The target is the acetolactate synthase small subunit from Eubacteriales.

Target sequence: MQEYVLSVKVANNEGVLLRVSSLFSRRCFNIKSLNAAETEVPEVSRLTIVVAGDLKVLEQIKNQLMKLHDVKEVKILTDAVCREHVIVRAGRSVEDRRGIVEVANLFRAKSVDIAEDSIMLELTGKPEKIDSFISLLKPFGIVKMVRSGISALERD

Starting binder: MSISRFLAALSDFREKADVESYSLRLESRRVEDDDGDPRTVYRLSVSLRYKDGDDYKDAELSLPLTDRREALAAFFAAFDLLR

The two are predicted to dock like this:
Amino acid sequence: MQEYVLSVKVANNEGVLLRVSSLFSRRCFNIKSLNAAETEVPEVSRLTIVVAGDLKVLEQIKNQLMKLHDVKEVKILTDAVCREHVIVRAGRSVEDRRGIVEVANLFRAKSVDIAEDSIMLELTGKPEKIDSFISLLKPFGIVKMVRSGISALERD
Amino acid sequence: MSISRFLAALSDFREKADVESYSLRLESRRVEDDDGDPRTVYRLSVSLRYKDGDDYKDAELSLPLTDRREALAAFFAAFDLLR
């Protein structure tokens, strides 16, 4: 299933977020992640939405969002820098540590906390790199994990 | 924890702490229920960085959710509270 990134700039005005929420609730079924953050303009926020599904449906959502007064920009990102951050603790036993270190080295992940039978690692990269990293850690056991969601900006 | 309690805790934290930055996210995962059938679950997360005197400290709130409409509503309600 194809994934797409939608970037939406919204002004921080009354009621706009309720209208945006309603649009996503009715139309977009396969939301993988949503991220909200400030922009370089203090009263403008950016929503980054990763969806899996049909581009035709996504274009309909884009057009509907653009009709809202306080939505300043909507882009479907086709050539974008995407980054995701993960912190994961992996390992079940002392024997697992060697394999975990090998995976960390392959991905250039940082060891941020080392215990007797597990290692906490962090990695920033493209979402597919993060997926591969986690997939290779699964055989050693994932004790706990947090992913920060996807940040994306269109290239110039 | 419920959505109401999550939002109340977030609002209370915002009032009492000098928040410098936040990260708000909603993510979904496919899991299997007790019968092995696939279903989608959601996690709403907020990471906050705030000042405590001269030091910065971090706080996290997390809320697992199973309903898509509730998860989206909670995300946007939290976003409205944060800015």

All structures and binding effects here are computational predictions, not laboratory measurements.

## Candidate 1

Is S28Y+F76M good or bad for binding?

Result: Very bad, as predicted against the starting design, which remains the baseline. Binder Ser28, on strand 1, hydrogen-bonds to the backbone of target Ile31 and Lys32. Binder Phe76, on helix 2, rests against target Leu17, Val20, Ser21, Phe24 and Leu47. The candidate cannot be placed reliably on the target, so neither substitution can be singled out.

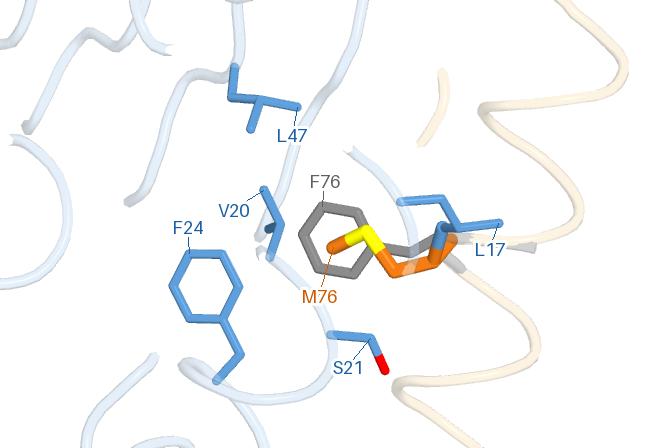
F76M beside target Leu17, Phe24 and Leu47, with the old side chain gray, the new one orange and target residues blue. These views use one predicted model apiece and draw its polar contacts as dashes; some don't hold up in repeat predictions, and the text doesn't count them.

## Candidate 2

With Y22M+R68L, is binding tightened or loosened?

Result: Loosened, the prediction suggests. Binder Arg68 on helix 2 donates hydrogen bonds to the backbone of target Phe24 and Ser25; leucine cannot, and only grazes target Phe29. On binder strand 1, Met22 gives up tyrosine's faint contact with target Ala36 through Glu38. Either loss could contribute.

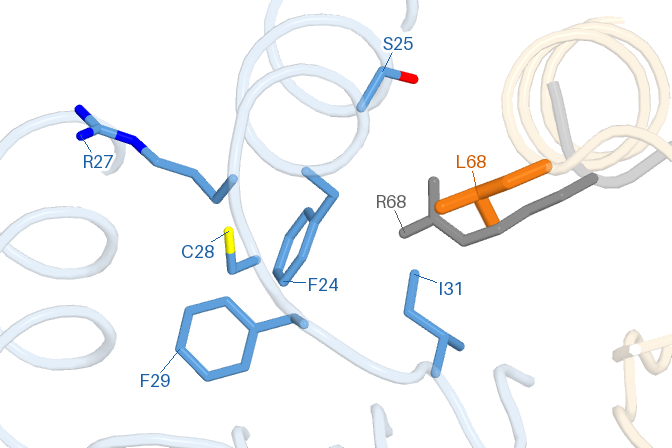
R68L with target Phe24, Ser25 and Phe29.

## Candidate 3

Can I order L24D without worrying about losing binding?

Result: No, binding is expected to drop. Binder Leu24 on strand 1 pairs backbones with target Ala36 and lies against it. Aspartate instead makes a backbone hydrogen bond to target Asn35. A charged group probably suits alanine's methyl poorly, and aspartate also tends to destabilize strands.

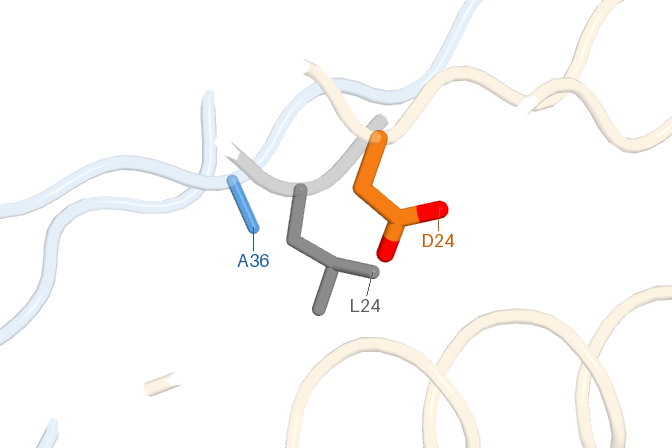
L24D with target Ala36.

## Candidate 4

Does F76L+F79Y help or harm binding?

Result: It harms predicted binding greatly, leaving no dependable bound arrangement. In the baseline, both helix 2 phenylalanines touch target Leu17 and Leu47, with binder Phe79 also reaching target Val10, Ala36 and Ser45. Shrinking one side chain while adding a hydroxyl to the other may spoil the fit to this largely hydrophobic patch.

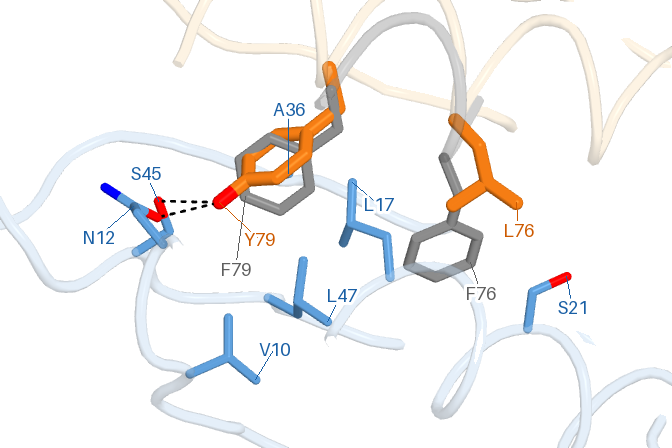
F76L+F79Y with target Val10, Leu17, Ser21 and Leu47.

## Candidate 5

Does R25N tighten or loosen binding?

Result: It tightens binding in the model, and becomes the baseline. Binder Arg25 on strand 1 lies along target Arg147, Ser148 and Gly149. Asparagine hydrogen-bonds to target Ser33 and the Arg147 backbone. Binder Glu27 also gains a salt bridge to target Arg147, and binder Ser45 a bond to its backbone. Removing a long, positive side chain from beside that arginine may be what helps.

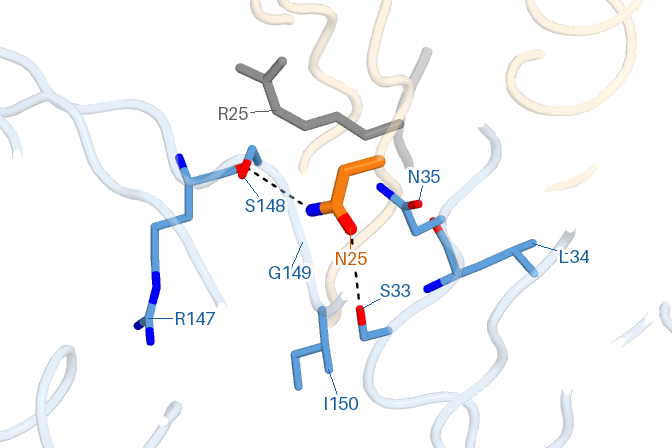
R25N with target Ser33, Arg147, Ser148 and Gly149.

## Candidate 6

Can I order F75V and expect to keep binding?

Result: No, predicted binding falls sharply. Binder Phe75 on helix 2 spans target Leu34, Asn35, Ala36 and Leu47, whereas valine reaches only Leu34. Binder Asn25 and Ser45 also lose hydrogen bonds. Valine is hydrophobic but probably too short to fill this space.

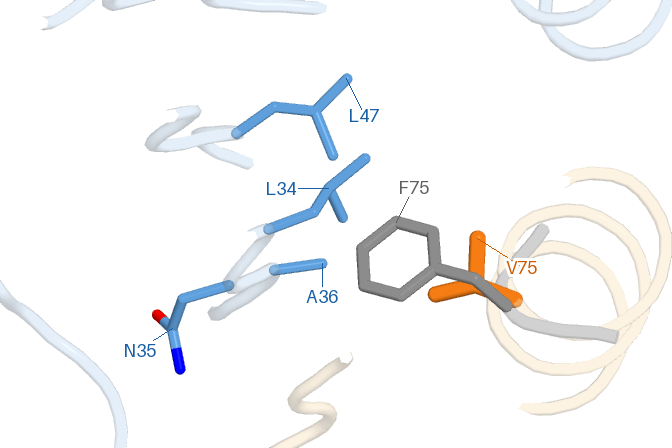
F75V with target Leu34, Asn35, Ala36 and Leu47.

## Candidate 7

Is Y22K+S45T good or bad for binding?

Result: Bad, by prediction. Binder Tyr22 leans on target Ala37 and Glu38; lysine only brushes them, with no salt bridge despite its complementary charge. On binder strand 2, Thr45 drops serine's bond to the target Arg147 backbone, and the salt bridge from binder Glu27 disappears too. The two effects cannot be separated.

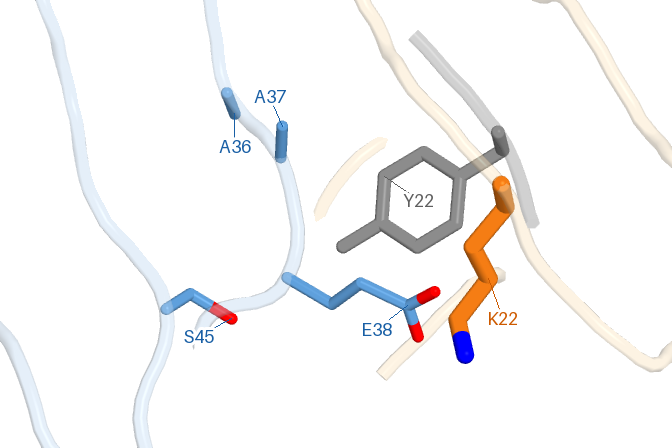
Y22K with target Ala36, Ala37 and Glu38.

## Candidate 8

With E20K+F79Y, is binding tightened or loosened?

Result: Loosened, going by the model. Binder position 20 on strand 1 scarcely meets target Glu38 with either charge. Binder Tyr79 gains hydrogen bonds to target Asn12 and Ser45 but loses phenylalanine's contact with Val10 and Leu47. This exchange of hydrophobic packing for polar bonds is the likelier cause, though it is not tested alone.

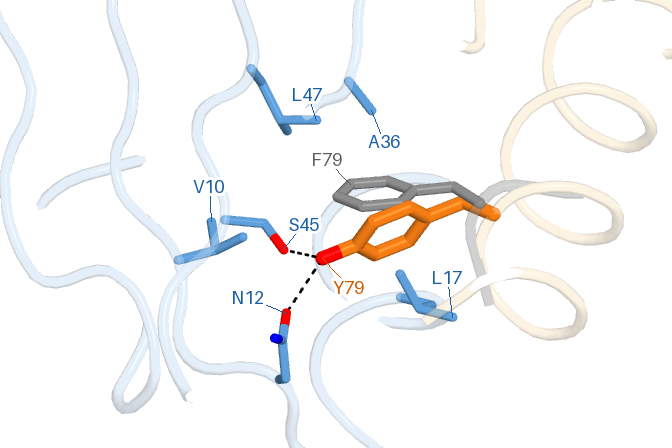
F79Y with target Val10, Asn12, Ser45 and Leu47.

## Candidate 9

Can I order R83F without risking binding?

Result: No, the prediction is for weaker binding. Arg83, the binder's last residue, hydrogen-bonds to the backbone of the target loop at Ala11, Asn12 and Asn13. Phenylalanine shifts to target Ala36, Ala37 and Glu38, while binder Tyr22 loses touch with Ala37. The loop seems to favor a side chain that donates hydrogen bonds.

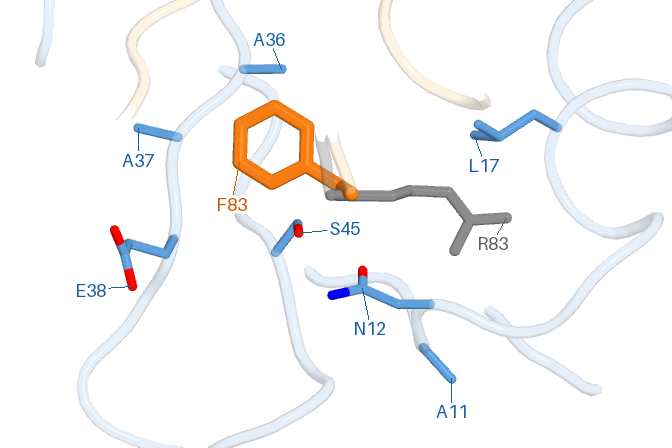
R83F with target Ala11, Asn12 and Ala36 through Glu38.

## Candidate 10

Is F79I good or bad for binding?

Result: Bad, according to the prediction. Isoleucine on binder helix 2 still touches target Leu17 and Ala36, but misses Val10, Ser45 and Leu47. Since it is also hydrophobic, the ring's reach and flat shape probably matter.

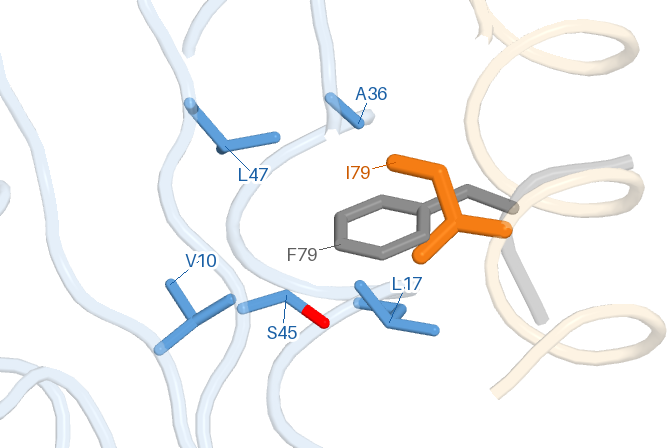
F79I with target Val10, Leu17, Ala36 and Leu47.

## Candidate 11

Does F75Y+F79Y tighten or loosen binding?

Result: It loosens predicted binding severely, and no trustworthy complex emerges. Both binder phenylalanines contact target Ala36 and Leu47 in the baseline. Adding hydroxyls could crowd this shared surface or bury polar groups at a cost, but there are no new contacts to check that against.

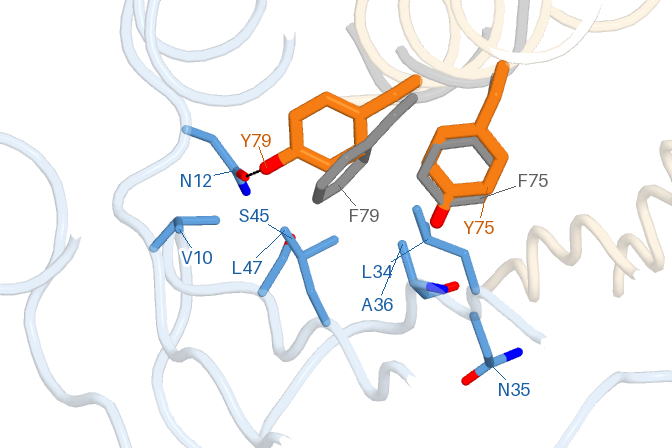
F75Y+F79Y with target Val10, Leu34, Ala36 and Leu47.

## Candidate 12

Can I order E20R+S28A without worrying about losing binding?

Result: Yes, binding is predicted to hold steady, though the baseline is not replaced. Binder Arg20, like glutamate, hardly reaches target Glu38. Binder Ala28 loses serine's bond to target Ile31, but keeps the backbone pairing with Lys32 and nestles against it. The serine hydroxyl appears dispensable.

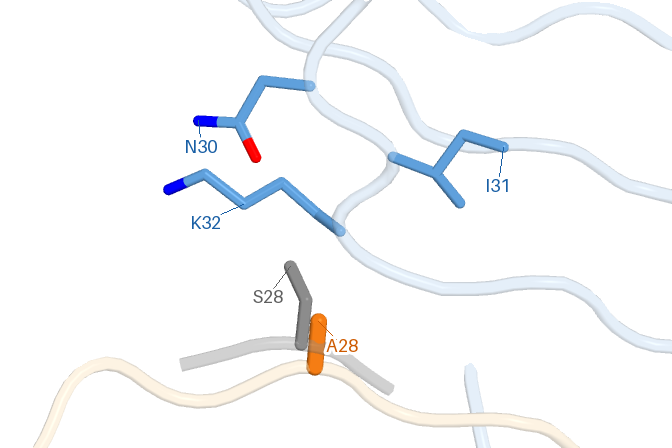
S28A with target Ile31 and Lys32.

## Candidate 13

Is E27N+E60K good or bad for binding?

Result: Neither, in the model, so the baseline stands. Binder Glu27 on strand 1 forms a salt bridge with target Arg147 but sits near the like-charged Glu84. Asparagine removes both attraction and repulsion, which may cancel, and bonds to target Ser33. On binder strand 3, Lys60 trades glutamate's contact with target Val146 for a glancing one with Ile87.

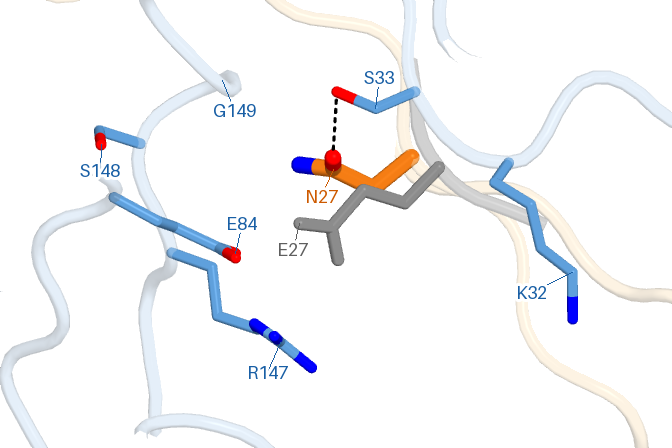
E27N with target Ser33, Glu84 and Arg147.

## Candidate 14

With F79Q, is binding tightened or loosened?

Result: Loosened a great deal, as computed. Binder Gln79 keeps target Leu17 and Ala36 and hydrogen-bonds to target Ser45, but abandons Val10 and Leu47. Isoleucine misses those too at a smaller cost, suggesting an extra penalty for placing a polar amide in this patch.

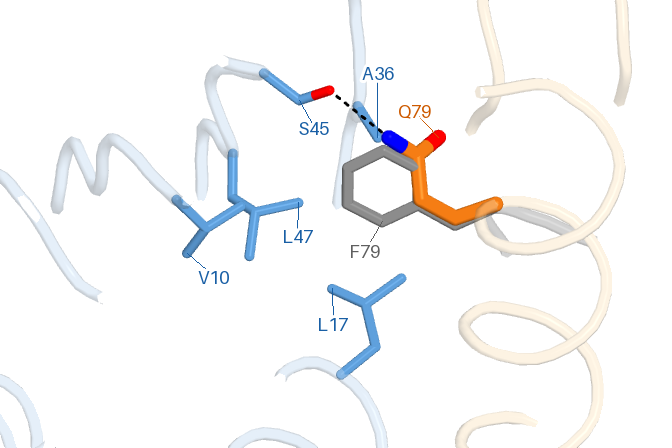
F79Q with target Val10, Leu17, Ser45 and Leu47.

## Candidate 15

Can I order R68Q+R83H and expect to keep binding?

Result: No, modelled binding drops. Binder Arg68 bonds to the backbone of target Phe24, Ser25 and Arg27, around the end of a helix; glutamine bonds only to Phe29. Binder His83 keeps the bond to target Asn13 but loses those to Ala11 and Asn12. Both replacements probably lack arginine's reach and spread of donors, though their individual costs are unknown.

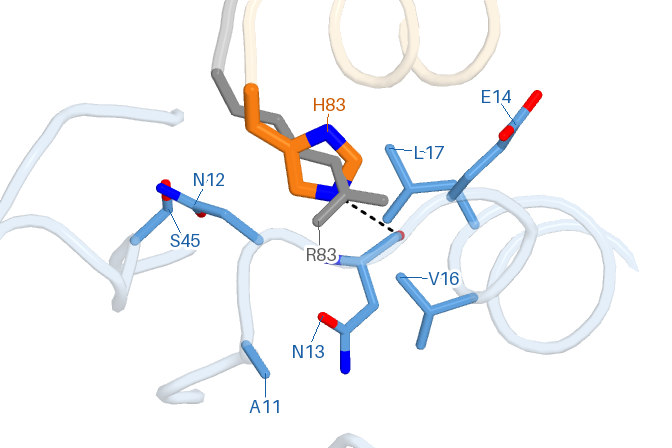
R83H with target Ala11, Asn12, Asn13 and Leu17.

## Candidate 16

Is N25L good or bad for binding?

Result: Neither, by prediction, and asparagine stays. Binder Leu25 gives up the hydrogen bonds to target Ser33 and Arg147 and rests on Asn35 and Gly149. Those bonds therefore seem optional, and the earlier gain may owe more to having a shorter, uncharged residue here.

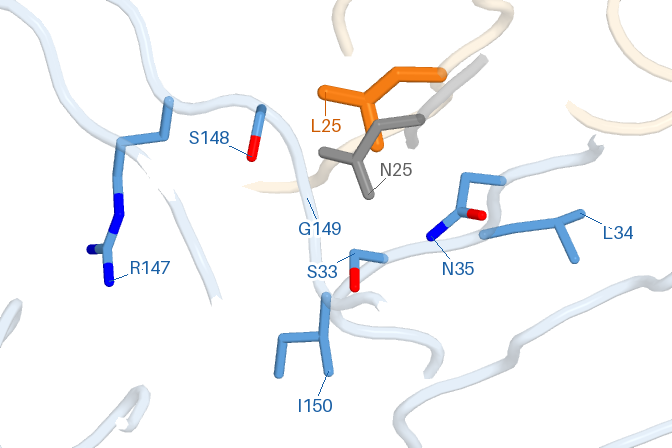
N25L with target Ser33, Asn35, Arg147 and Gly149.

## Candidate 17

Does E60D+F76M tighten or loosen binding?

Result: It loosens binding greatly in the prediction. Binder Met76 keeps target Leu17, Val20 and Ser21 but loses Phe24 and Leu34, while binder Asp60 no longer reaches target Val146. Lysine at position 60 is tolerated in an earlier pair, so the missing aromatic ring is the stronger suspect, although unproven.

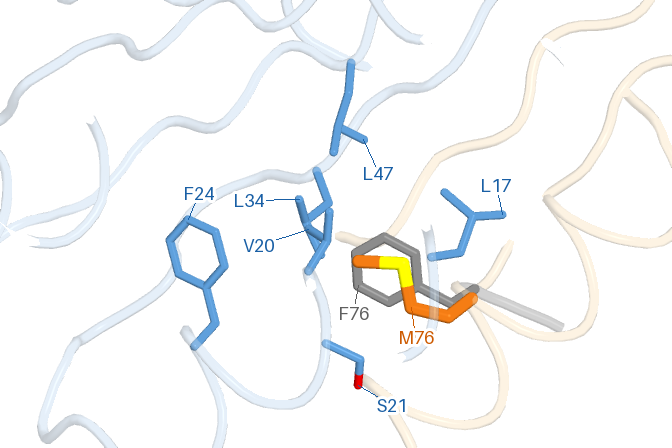
F76M with target Leu17, Phe24 and Leu34.

## Candidate 18

Can I order E27Y+S28P without risking binding?

Result: Yes, binding is predicted to improve, and both substitutions enter the baseline. Binder Tyr27 lies against target Glu84 and Arg147 and hydrogen-bonds to both, plausibly suiting this mixed-charge site better than glutamate. Binder Pro28 loses serine's backbone bonds with the target but sits against Lys32. Binder Tyr22 also gains bonds to target Glu38 and Ser45. The credit belongs to the pair.

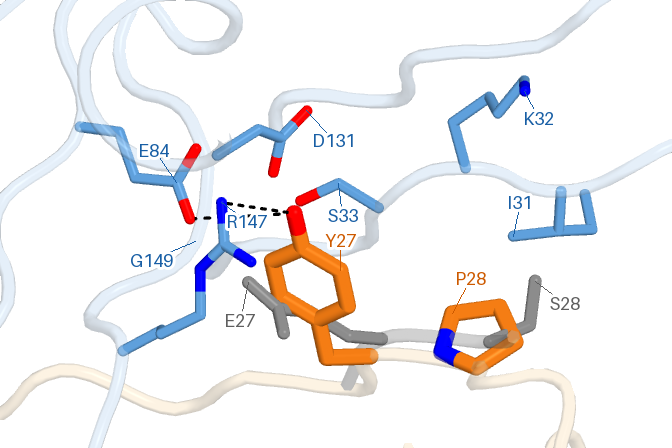
E27Y+S28P with target Lys32, Glu84 and Arg147.

## Candidate 19

Is S23E+Y27R good or bad for binding?

Result: Good, the model predicts, and both substitutions are kept. On binder strand 1, Glu23 preserves serine's hydrogen bond to target Asn35. Binder Arg27 forms a salt bridge with target Glu84 and bonds to the Ser148 backbone, which may outweigh its closeness to the positive Arg147. Neither substitution is tested alone.

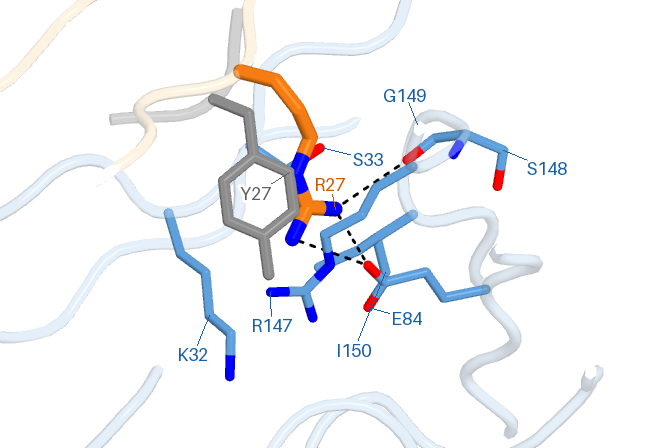
Y27R with target Glu84, Arg147 and Ser148.

## What the target wants

The best design is candidate 19, which differs from the start by S23E+R25N+E27R+S28P. Its predicted binding is far better, and its interface is modelled with confidence.

Final binder: MSISRFLAALSDFREKADVESYELNLRPRRVEDDDGDPRTVYRLSVSLRYKDGDDYKDAELSLPLTDRREALAAFFAAFDLLR

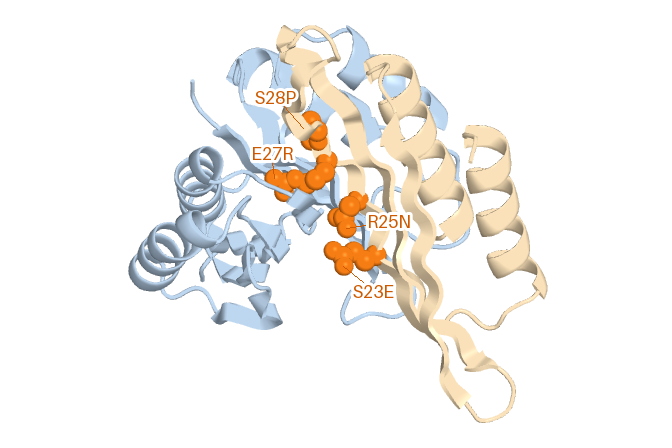
The final complex, with the target pale blue, the binder pale orange and side chains that differ from the start as orange spheres.

The predictions favor phenylalanine at binder positions 75, 76 and 79, covering the hydrophobic surface formed by target Val10, Leu17, Phe24, Leu34, Ala36 and Leu47. Every candidate with a smaller or more polar residue there fares worse, even when it adds hydrogen bonds. Positions 75 and 79 are tested singly, while the evidence for 76 comes from pairs.

They also favor arginine at binder positions 68 and 83, where a long donor can reach the target backbone. Only position 83 is tested alone.

On binder strand 1, Leu24 and Leu26 pair with target Ala36 and Leu34, and Tyr22 packs alongside. Avoid aspartate at 24; both pairs that replace Tyr22 also lose ground. This strand is where the predicted gains arise: a compact, uncharged residue at 25, and tyrosine or arginine at 27 to engage target Glu84, accompanied by Pro28 and, in the best design, Glu23. Added positive charge at binder position 20, which hardly reaches the target, shows no predicted benefit.